Engineer: The target is a bacterial thioredoxin: MAQYTIPITDATFEAEVLQSELPVLVDFWAPWCGPCRMIGPVLEEYARDNAHRIKIVKLNVDEEQQWAGRFGVMSIPTMILFHKGKPVGQLVGFRPKHEMYRILDSALDKLETA

The starting minibinder is: QDRLEKLERRARYMGSSMFDNMLSNFFESLRRGASEEDIEEHAEQFRLFKEDMEKLLEEIREALR

Co-folded model of the target and the binder:
């Protein structure tokens, strides 16, 4: 059961992402996208174990096109890391679980030491 | 949004850079010393992408009726 990643919409993007106190990873995905569905459980686990460091949200590009368009998302899955209202990192496409963890850990470590 | 717009949007995502990104990420993983488990995860995503494309093509065929 998904408990730690948060579905958002174009209408809630500003509040949930741009105005967030925590860094926010936005997962741009769609239900028809198999690789996107492989990433979902990995992000859920990461969010559960790292809730104090990062907020993870999911934006369904089948239903929500405004912010995906604004950030030039042309491929899914695409994950964009936001901090203090600004994009600070991006990961395009699927990565194996251990690589995903390494990438996210490294990105958060850099933000916390900056 | 009507059914045709959603179908076109899906087709444009799948026809654009999705597969190229999957290939690039796979070879990057190999260059970094991908484990057997990593390779199996990549293989599974390729398999799922194939299924996704087949479903898209079926839906396009149905739209032509």
């Amino acid at each position: 059961m998904a408990q730690y990643t948060i579905p958002i919409t174009d209408a809630t993007f500003e509040a949930e992402v741009l105005q967030s106190e925590l860094p926010v990873l936005v997962d741009f995905w769609a239900p028809w996208c198999g690789p996107c569905r492989m990433i979902g459980p990995v992000l859920e686990e990461y969010a559960r174990d790292n809730a104090h460091r990062i907020k993870i949200v999911k934006l369904n590009v089948d239903e929500e096109q405004q912010w995906a368009g604004r950030f030039g998302v042309m491929s899914i899955p695409t994950m964009i890391l936001f901090h203090k209202g600004k994009p600070v990192g991006q990961l395009v496409g699927f990565r194996p679980k251990h690589e995903m963890y390494r990438i996210l850990d490294s990105a958060l470590d850099k933000l916390e030491t900056a | 949004q009507d059914r045709l717009e959603k179908l076109e949007r899906r087709a444009r995502y799948m026809g654009s850079s999705m597969f190229d990104n999957m290939l690039s990420n796979f070879f990057e993983s190999l260059r970094r010393g991908a484990s057997e488990e990593d390779i199996e995860e990549h293989a599974e995503q390729f398999r799922l992408f194939k299924e996704d494309m087949e479903k898209l093509l079926e839906e396009i065929r149905e739209a032509l009726r």

Where do they meet?

Analyst: The binder's two helices cover the target's W32 to M38 segment, its V73 to I76 loop and the stretch from V92 to E99. The site combines hydrophobic surface, exposed backbone and charged side chains. All structures and outcomes here come from computation, not from measured affinities.

Engineer: Take M18A/H42Y. Binder M18 lies against target W32, S75 and I76, and H42 against target P96. Where does this design land relative to the start?

Analyst: Above it in the prediction, so it becomes the parent, the design that further mutations build on. A18 only grazes target S75, while Y42 keeps P96, adds F94 and hydrogen-bonds to E99. Tyrosine plausibly suits this hydrophobic patch with a polar rim, though either mutation could be responsible.

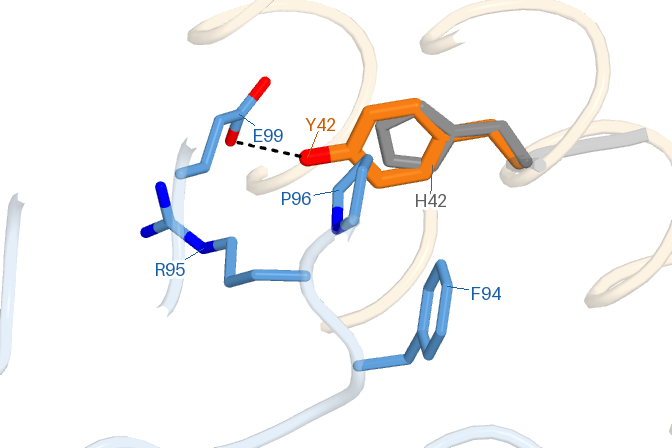
H42Y beside target F94, R95, P96 and E99, with the old side chain gray, the new one orange and target residues blue. The close-ups each come from a single predicted structure, whose polar contacts are dashed; the text follows the consensus of the predictions, so the two can differ.

Engineer: In Y13L/M14G/S17A/Q45A, binder Y13 starts out spanning target W32, V61 and V73 to I76. M14 touches target W32, S17 skims M74 and S75, and Q45 meets P35 and F94. Is the result a worse binder than the parent?

Analyst: No, it is predicted to bind better and becomes the parent. L13 retains target W32, M74 and S75 and forms a backbone-to-backbone hydrogen bond with I76. G14 and A17 make little contact, and A45 keeps its predecessor's partners. Smaller side chains may let the helices settle closer, since binder M22 now reaches target F94 and binder N25 bonds to the G93 backbone.

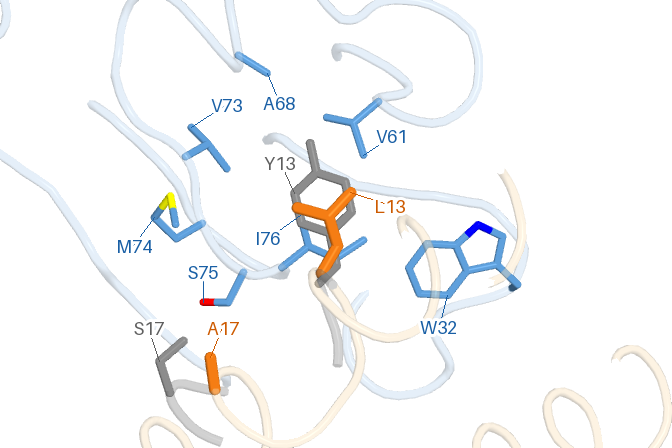
Y13L and S17A with target W32, V61 and V73 to I76.

Engineer: L30V/L57A changes binder residues with no lasting target contact. Does it bind more or less avidly?

Analyst: Apparently neither; predicted binding is unchanged, and the parent stays. Neither new residue engages the target, which probably explains the tolerance.

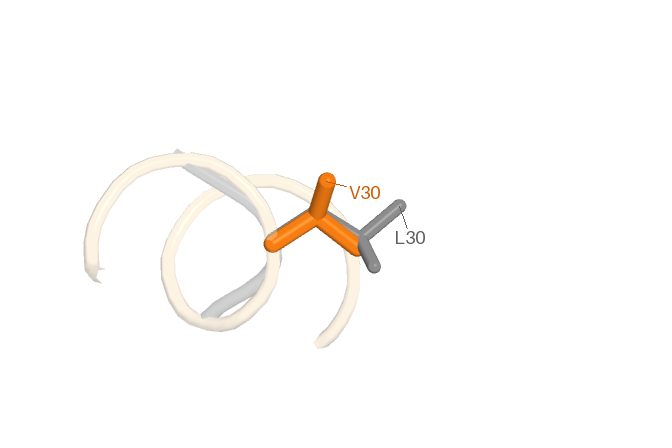
L30V, with no target residue near enough to draw.

Engineer: Consider Y42E/D52N. Binder Y42 covers target F94 to P96 and bonds to E99, while D52 touches target C33 and bonds to the G34 backbone. Where does it land?

Analyst: Far below the parent, as modelled. E42 loses target R95 and E99, and N52 trades its contacts for W32. Glutamate may be unwelcome near acidic E99, and asparagine may accept the backbone bond less well than aspartate, but the effects aren't separated.

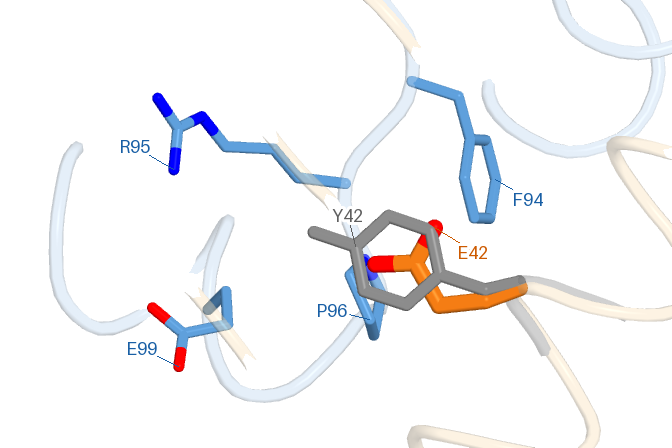
Y42E with target F94, R95, P96 and E99.

Engineer: Binder N21 bonds to target S75 and touches V92, and S29 bonds to target E99. Is binding worse after N21A/S29A?

Analyst: No, it is predicted to be about the same. Both hydrogen bonds go, though A21 still meets target V92. Such bonds may gain little over bonding to water.

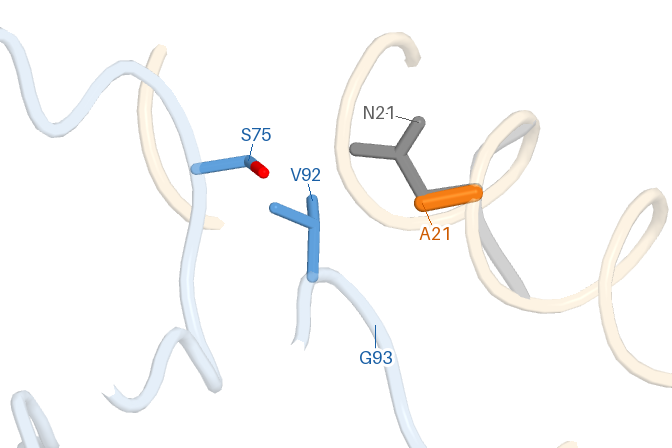
N21A with target S75, V92 and G93.

Engineer: Now M22R/N25I/E28L/E41R. Binder M22 rests on target F94. N25 bonds to target R95 and the V92, G93 and F94 backbone, E28 forms a salt bridge with R95, and E41 contacts F94, P96 and the K97 backbone. More avid or less?

Analyst: Far less, the prediction suggests. The binder has no reliable placement, so there are no new contacts to interpret. Removing several polar links along one target stretch is a possible cause.

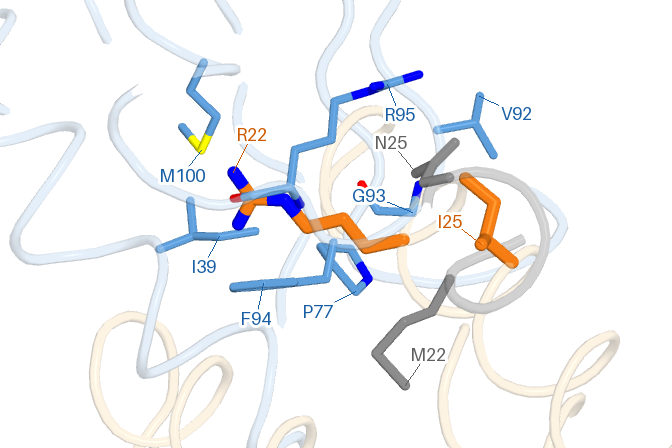
N25I and M22R laid onto the parent's pose, near target P77 and V92 to R95.

Engineer: R10V/M22R/N25E/L48F changes M22 and N25, along with binder R10, on target W32, and L48, on target G34 and M38. Where does it stand?

Analyst: Far below the parent in the prediction. V10 keeps target W32, R22 reaches P35 and the I76 backbone, and F48 adds P35. E25 forms a salt bridge with target R95, but its backbone bonds and binder E28's bridge vanish. Those losses may outweigh the additions.

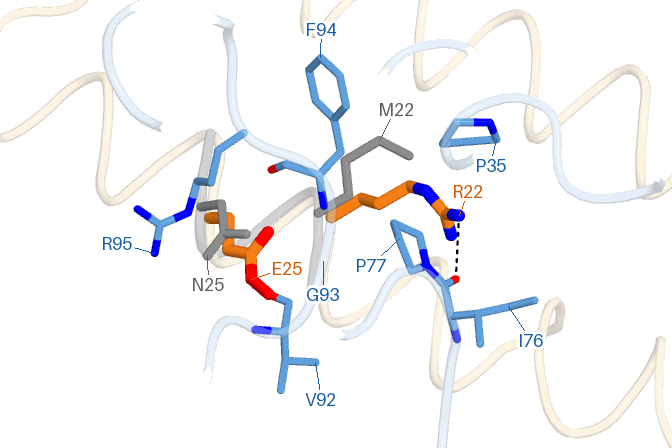
N25E and M22R with target P35, I76 and V92 to R95.

Engineer: N25Q/D38V lengthens the backbone-binding amide and replaces binder D38, which sits on target P96 near the like-charged E99. Is this a worse binder?

Analyst: Yes, it is predicted to bind worse. V38 keeps target P96, but Q25 merely leans on R95, and binder E28 and S29 lose their polar links. Glutamine's extra carbon probably puts the amide out of register with the target backbone.

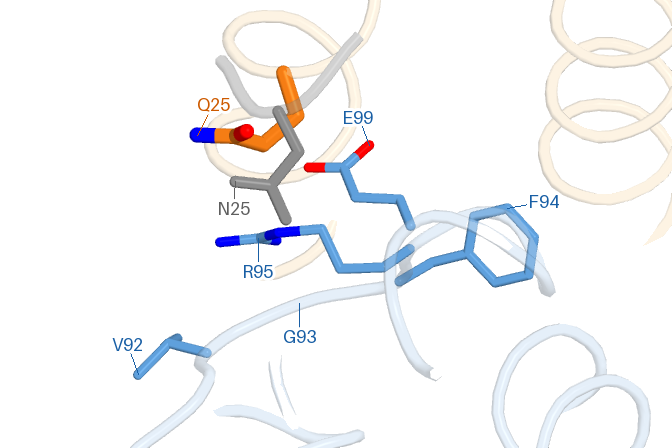
N25Q with target V92 to R95 and E99.

Engineer: Binder G14 only brushes target W32, and M22 contacts target F94. Does G14Y/M22V bind more or less avidly?

Analyst: Less avidly, by prediction. Y14 contacts target W32 and C33, and V22 meets G93 and F94, but binder L13 loses W32 and M74. The new ring may displace its neighbor, though valine could contribute.

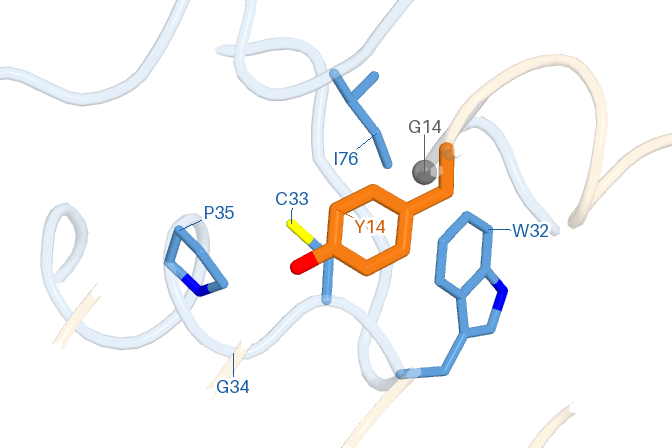
G14Y with target W32 to P35 and I76.

Engineer: Q1E/S29A changes the binder's free first residue and the serine bonded to target E99. Where does it land?

Analyst: On par with the parent, as computed. E1 stays clear and A29 hardly reaches target E99, again suggesting that bond is dispensable.

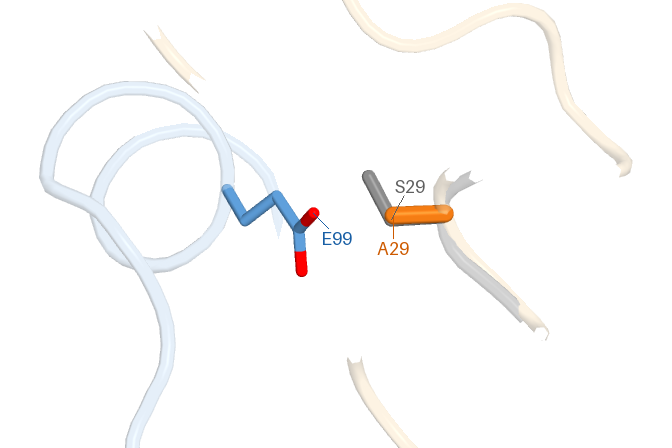
S29A with target E99.

Engineer: In S16P/D20E/E44L/F49H, binder S16 and D20 start without stable contacts, E44 touches target M38, and F49 grazes P35. Does binding suffer?

Analyst: No, predicted binding is about the same. These positions keep their contact pattern, so leucine presumably stands in for glutamate's carbon chain. Proline often disturbs helices and binder L13 loses target W32, yet no penalty shows.

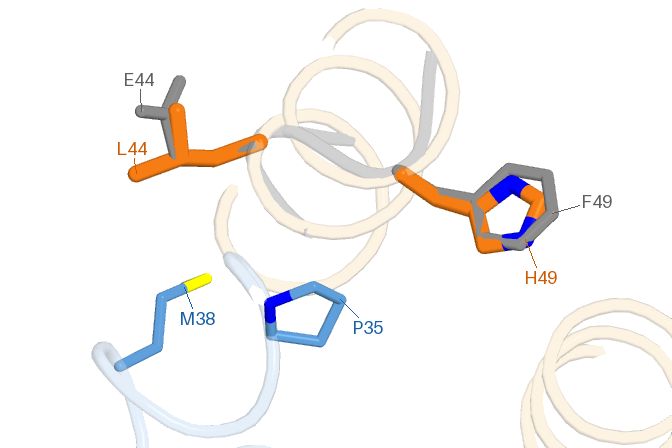
E44L and F49H with target P35 and M38.

Engineer: Binder A45 sits against target P35 and F94, with F49 at the edge of P35. Is A45Q/F49S more or less avid?

Analyst: Much less, in the model. Q45 adds target M38, but binder M22 loses F94, N25 loses its G93 bond and Y42 loses R95. Glutamine may prop the interface open. It is also present in the starting design, however, and losing the F49 ring could weaken the binder's own packing.

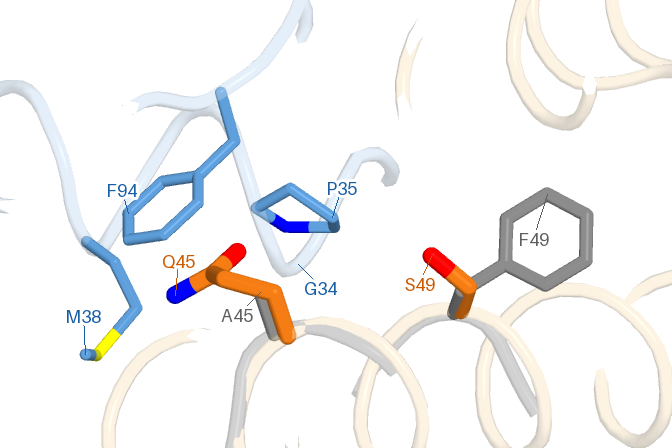
A45Q and F49S with target G34, P35, M38 and F94.

Engineer: Take L13Y/N21A/E44L/E58R. Binder L13 contacts target W32 and M74 to I76, N21 meets S75 and V92, E44 meets M38, and E58 is free. Where does it stand?

Analyst: Level with the parent, as predicted. Y13 keeps the backbone bond and adds packing against target V61, V73 and I76. A21 loses the S75 bond, L44 keeps M38, and R58 stays free. Either leucine or tyrosine seems adequate at binder position 13.

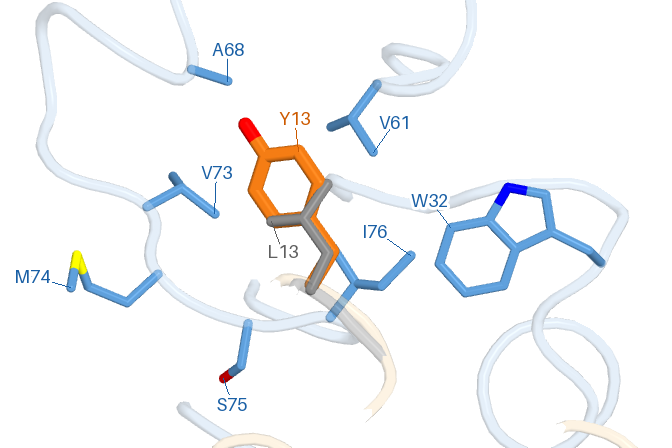
L13Y with target W32, V61 and V73 to I76.

Engineer: L13S/D38M/E41H/D52L changes that same leucine, plus binder D38 on target P96, E41 on F94, P96 and K97, and D52 on C33 and G34. Is it a worse binder?

Analyst: Yes, far worse by prediction. S13 retains only its backbone bond to target I76. M38 of the binder adds target E99, H41 keeps only P96, and L52 shifts to W32. Lost packing and lost bonds to the target's K97 and G34 backbone could all contribute.

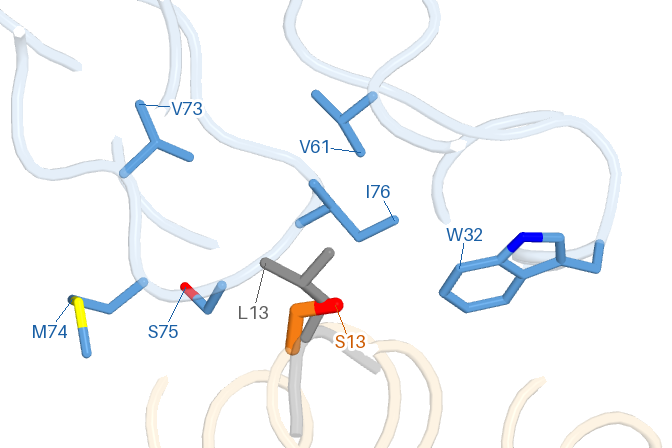
L13S with target W32, V61 and V73 to I76.

Engineer: R3E/D20E alters binder residues that have no steady partner on the target. More avid or less?

Analyst: Neither; modelled binding looks unchanged. Both remain off the interface, which is probably why even a charge reversal is tolerated.

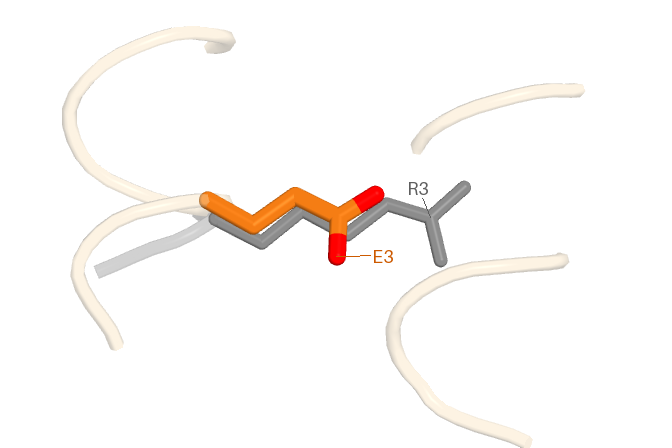
R3E, with no target residue close enough to show.

Engineer: In N21A/E28D/L48A/E58R, binder N21 starts on target S75 and V92, E28 pairs with R95, L48 covers G34 and M38, and E58 is free. Where does it land?

Analyst: On par with the parent in the prediction. A21 keeps target V92, D28 loses the salt bridge, A48 touches G34 and P35, and R58 contacts nothing. Neither the bridge nor leucine's bulk appears essential.

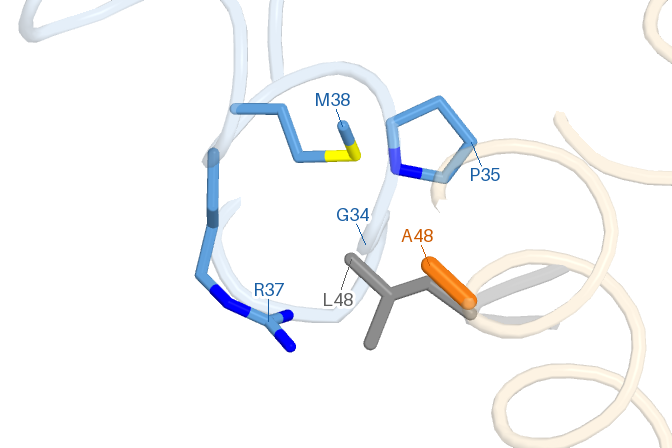
L48A with target G34, P35, R37 and M38.

Engineer: Now R10Y/L13Y/N21W/N25M. Binder R10 and L13 share target W32, N21 meets S75 and V92, and N25 holds the V92 to F94 backbone. Is binding worse?

Analyst: Yes, it is predicted to be far worse. The aromatic residues all find contacts, but M25 only rests against target R95. Methionine cannot reproduce asparagine's hydrogen bonds, a likely cause, though not an isolated one.

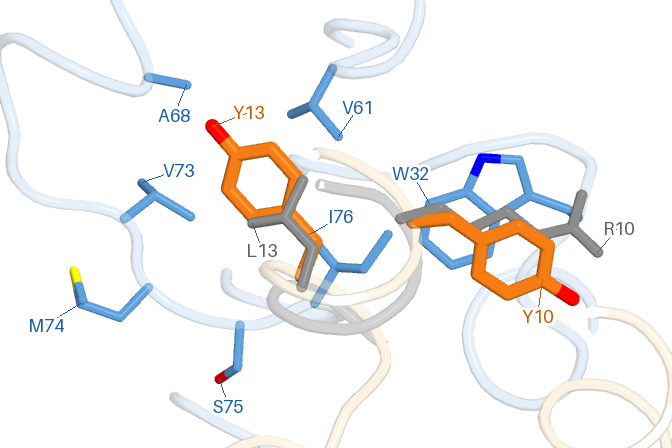
L13Y and R10Y with target W32, V61 and V73 to I76.

Engineer: R12M/A18W/N25Q/R32E also changes that asparagine. Binder R12 skims target M74, A18 skims S75 and I76, and R32 lies near the like-charged R102. Does it bind more or less avidly?

Analyst: Far less avidly, as modelled. M12 remains marginal, E32 has no stable contact, and W18 reaches target P35 and P77. Q25 bonds to target R95 but not to the backbone. That loss probably hurts, and tryptophan's bulk may compound it.

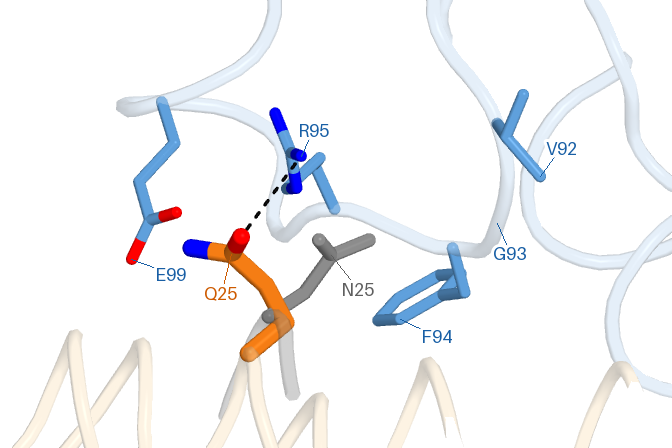
N25Q with target V92 to R95 and E99.

Engineer: Q1E/N21A changes the binder's free end and the asparagine on target S75 and V92. Where does it stand?

Analyst: Level with the parent, by prediction. E1 stays clear and A21 keeps target V92, so the S75 bond again looks optional.

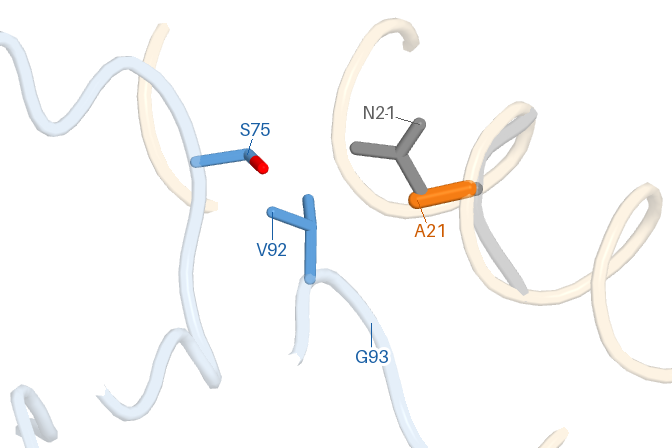
N21A with target S75, V92 and G93.

Engineer: Which design is best overall?

Analyst: The one carrying M18A/H42Y and Y13L/M14G/S17A/Q45A, with no other mutation kept. It has a confidently modelled interface and is predicted to bind far better than the start: QDRLEKLERRARLGGSAAFDNMLSNFFESLRRGASEEDIEEYAEAFRLFKEDMEKLLEEIREALR

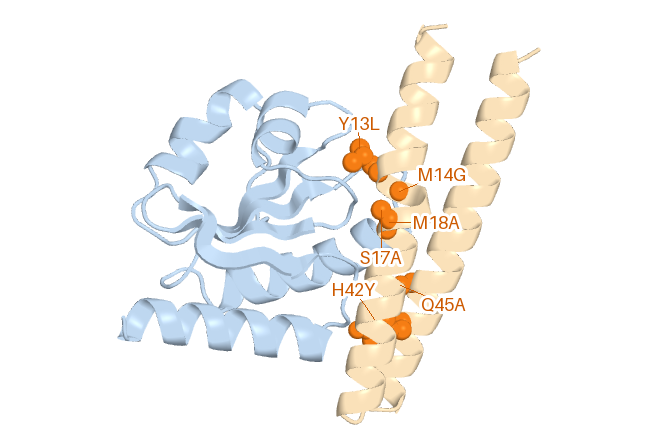
The final complex, with the target pale blue, the binder pale orange and side chains that differ from the start as orange spheres.

Engineer: What does this target want from a binder?

Analyst: The predictions most consistently favor asparagine at binder position 25, bonded to the target's V92 to F94 backbone. Every design replacing it fares worse, even with glutamine, although each carries other mutations too.

Also on the evidence of combined mutations, they favor leucine or tyrosine at binder position 13 against target W32 and the M74 loop, and tyrosine at 42 across target F94 to P96 and E99. They support keeping binder E41 and D52 as acceptors for the target's K97 and G34 backbone, methionine at 22, and small residues at 14, 18 and 45.

The side-chain bonds of binder N21, E28 and S29 look optional, and positions 44 and 48 tolerate some change. The predictions argue against adding bulk at the small positions, putting arginine at 22, or trading hydrogen bonds to the target's backbone for extra side-chain contact.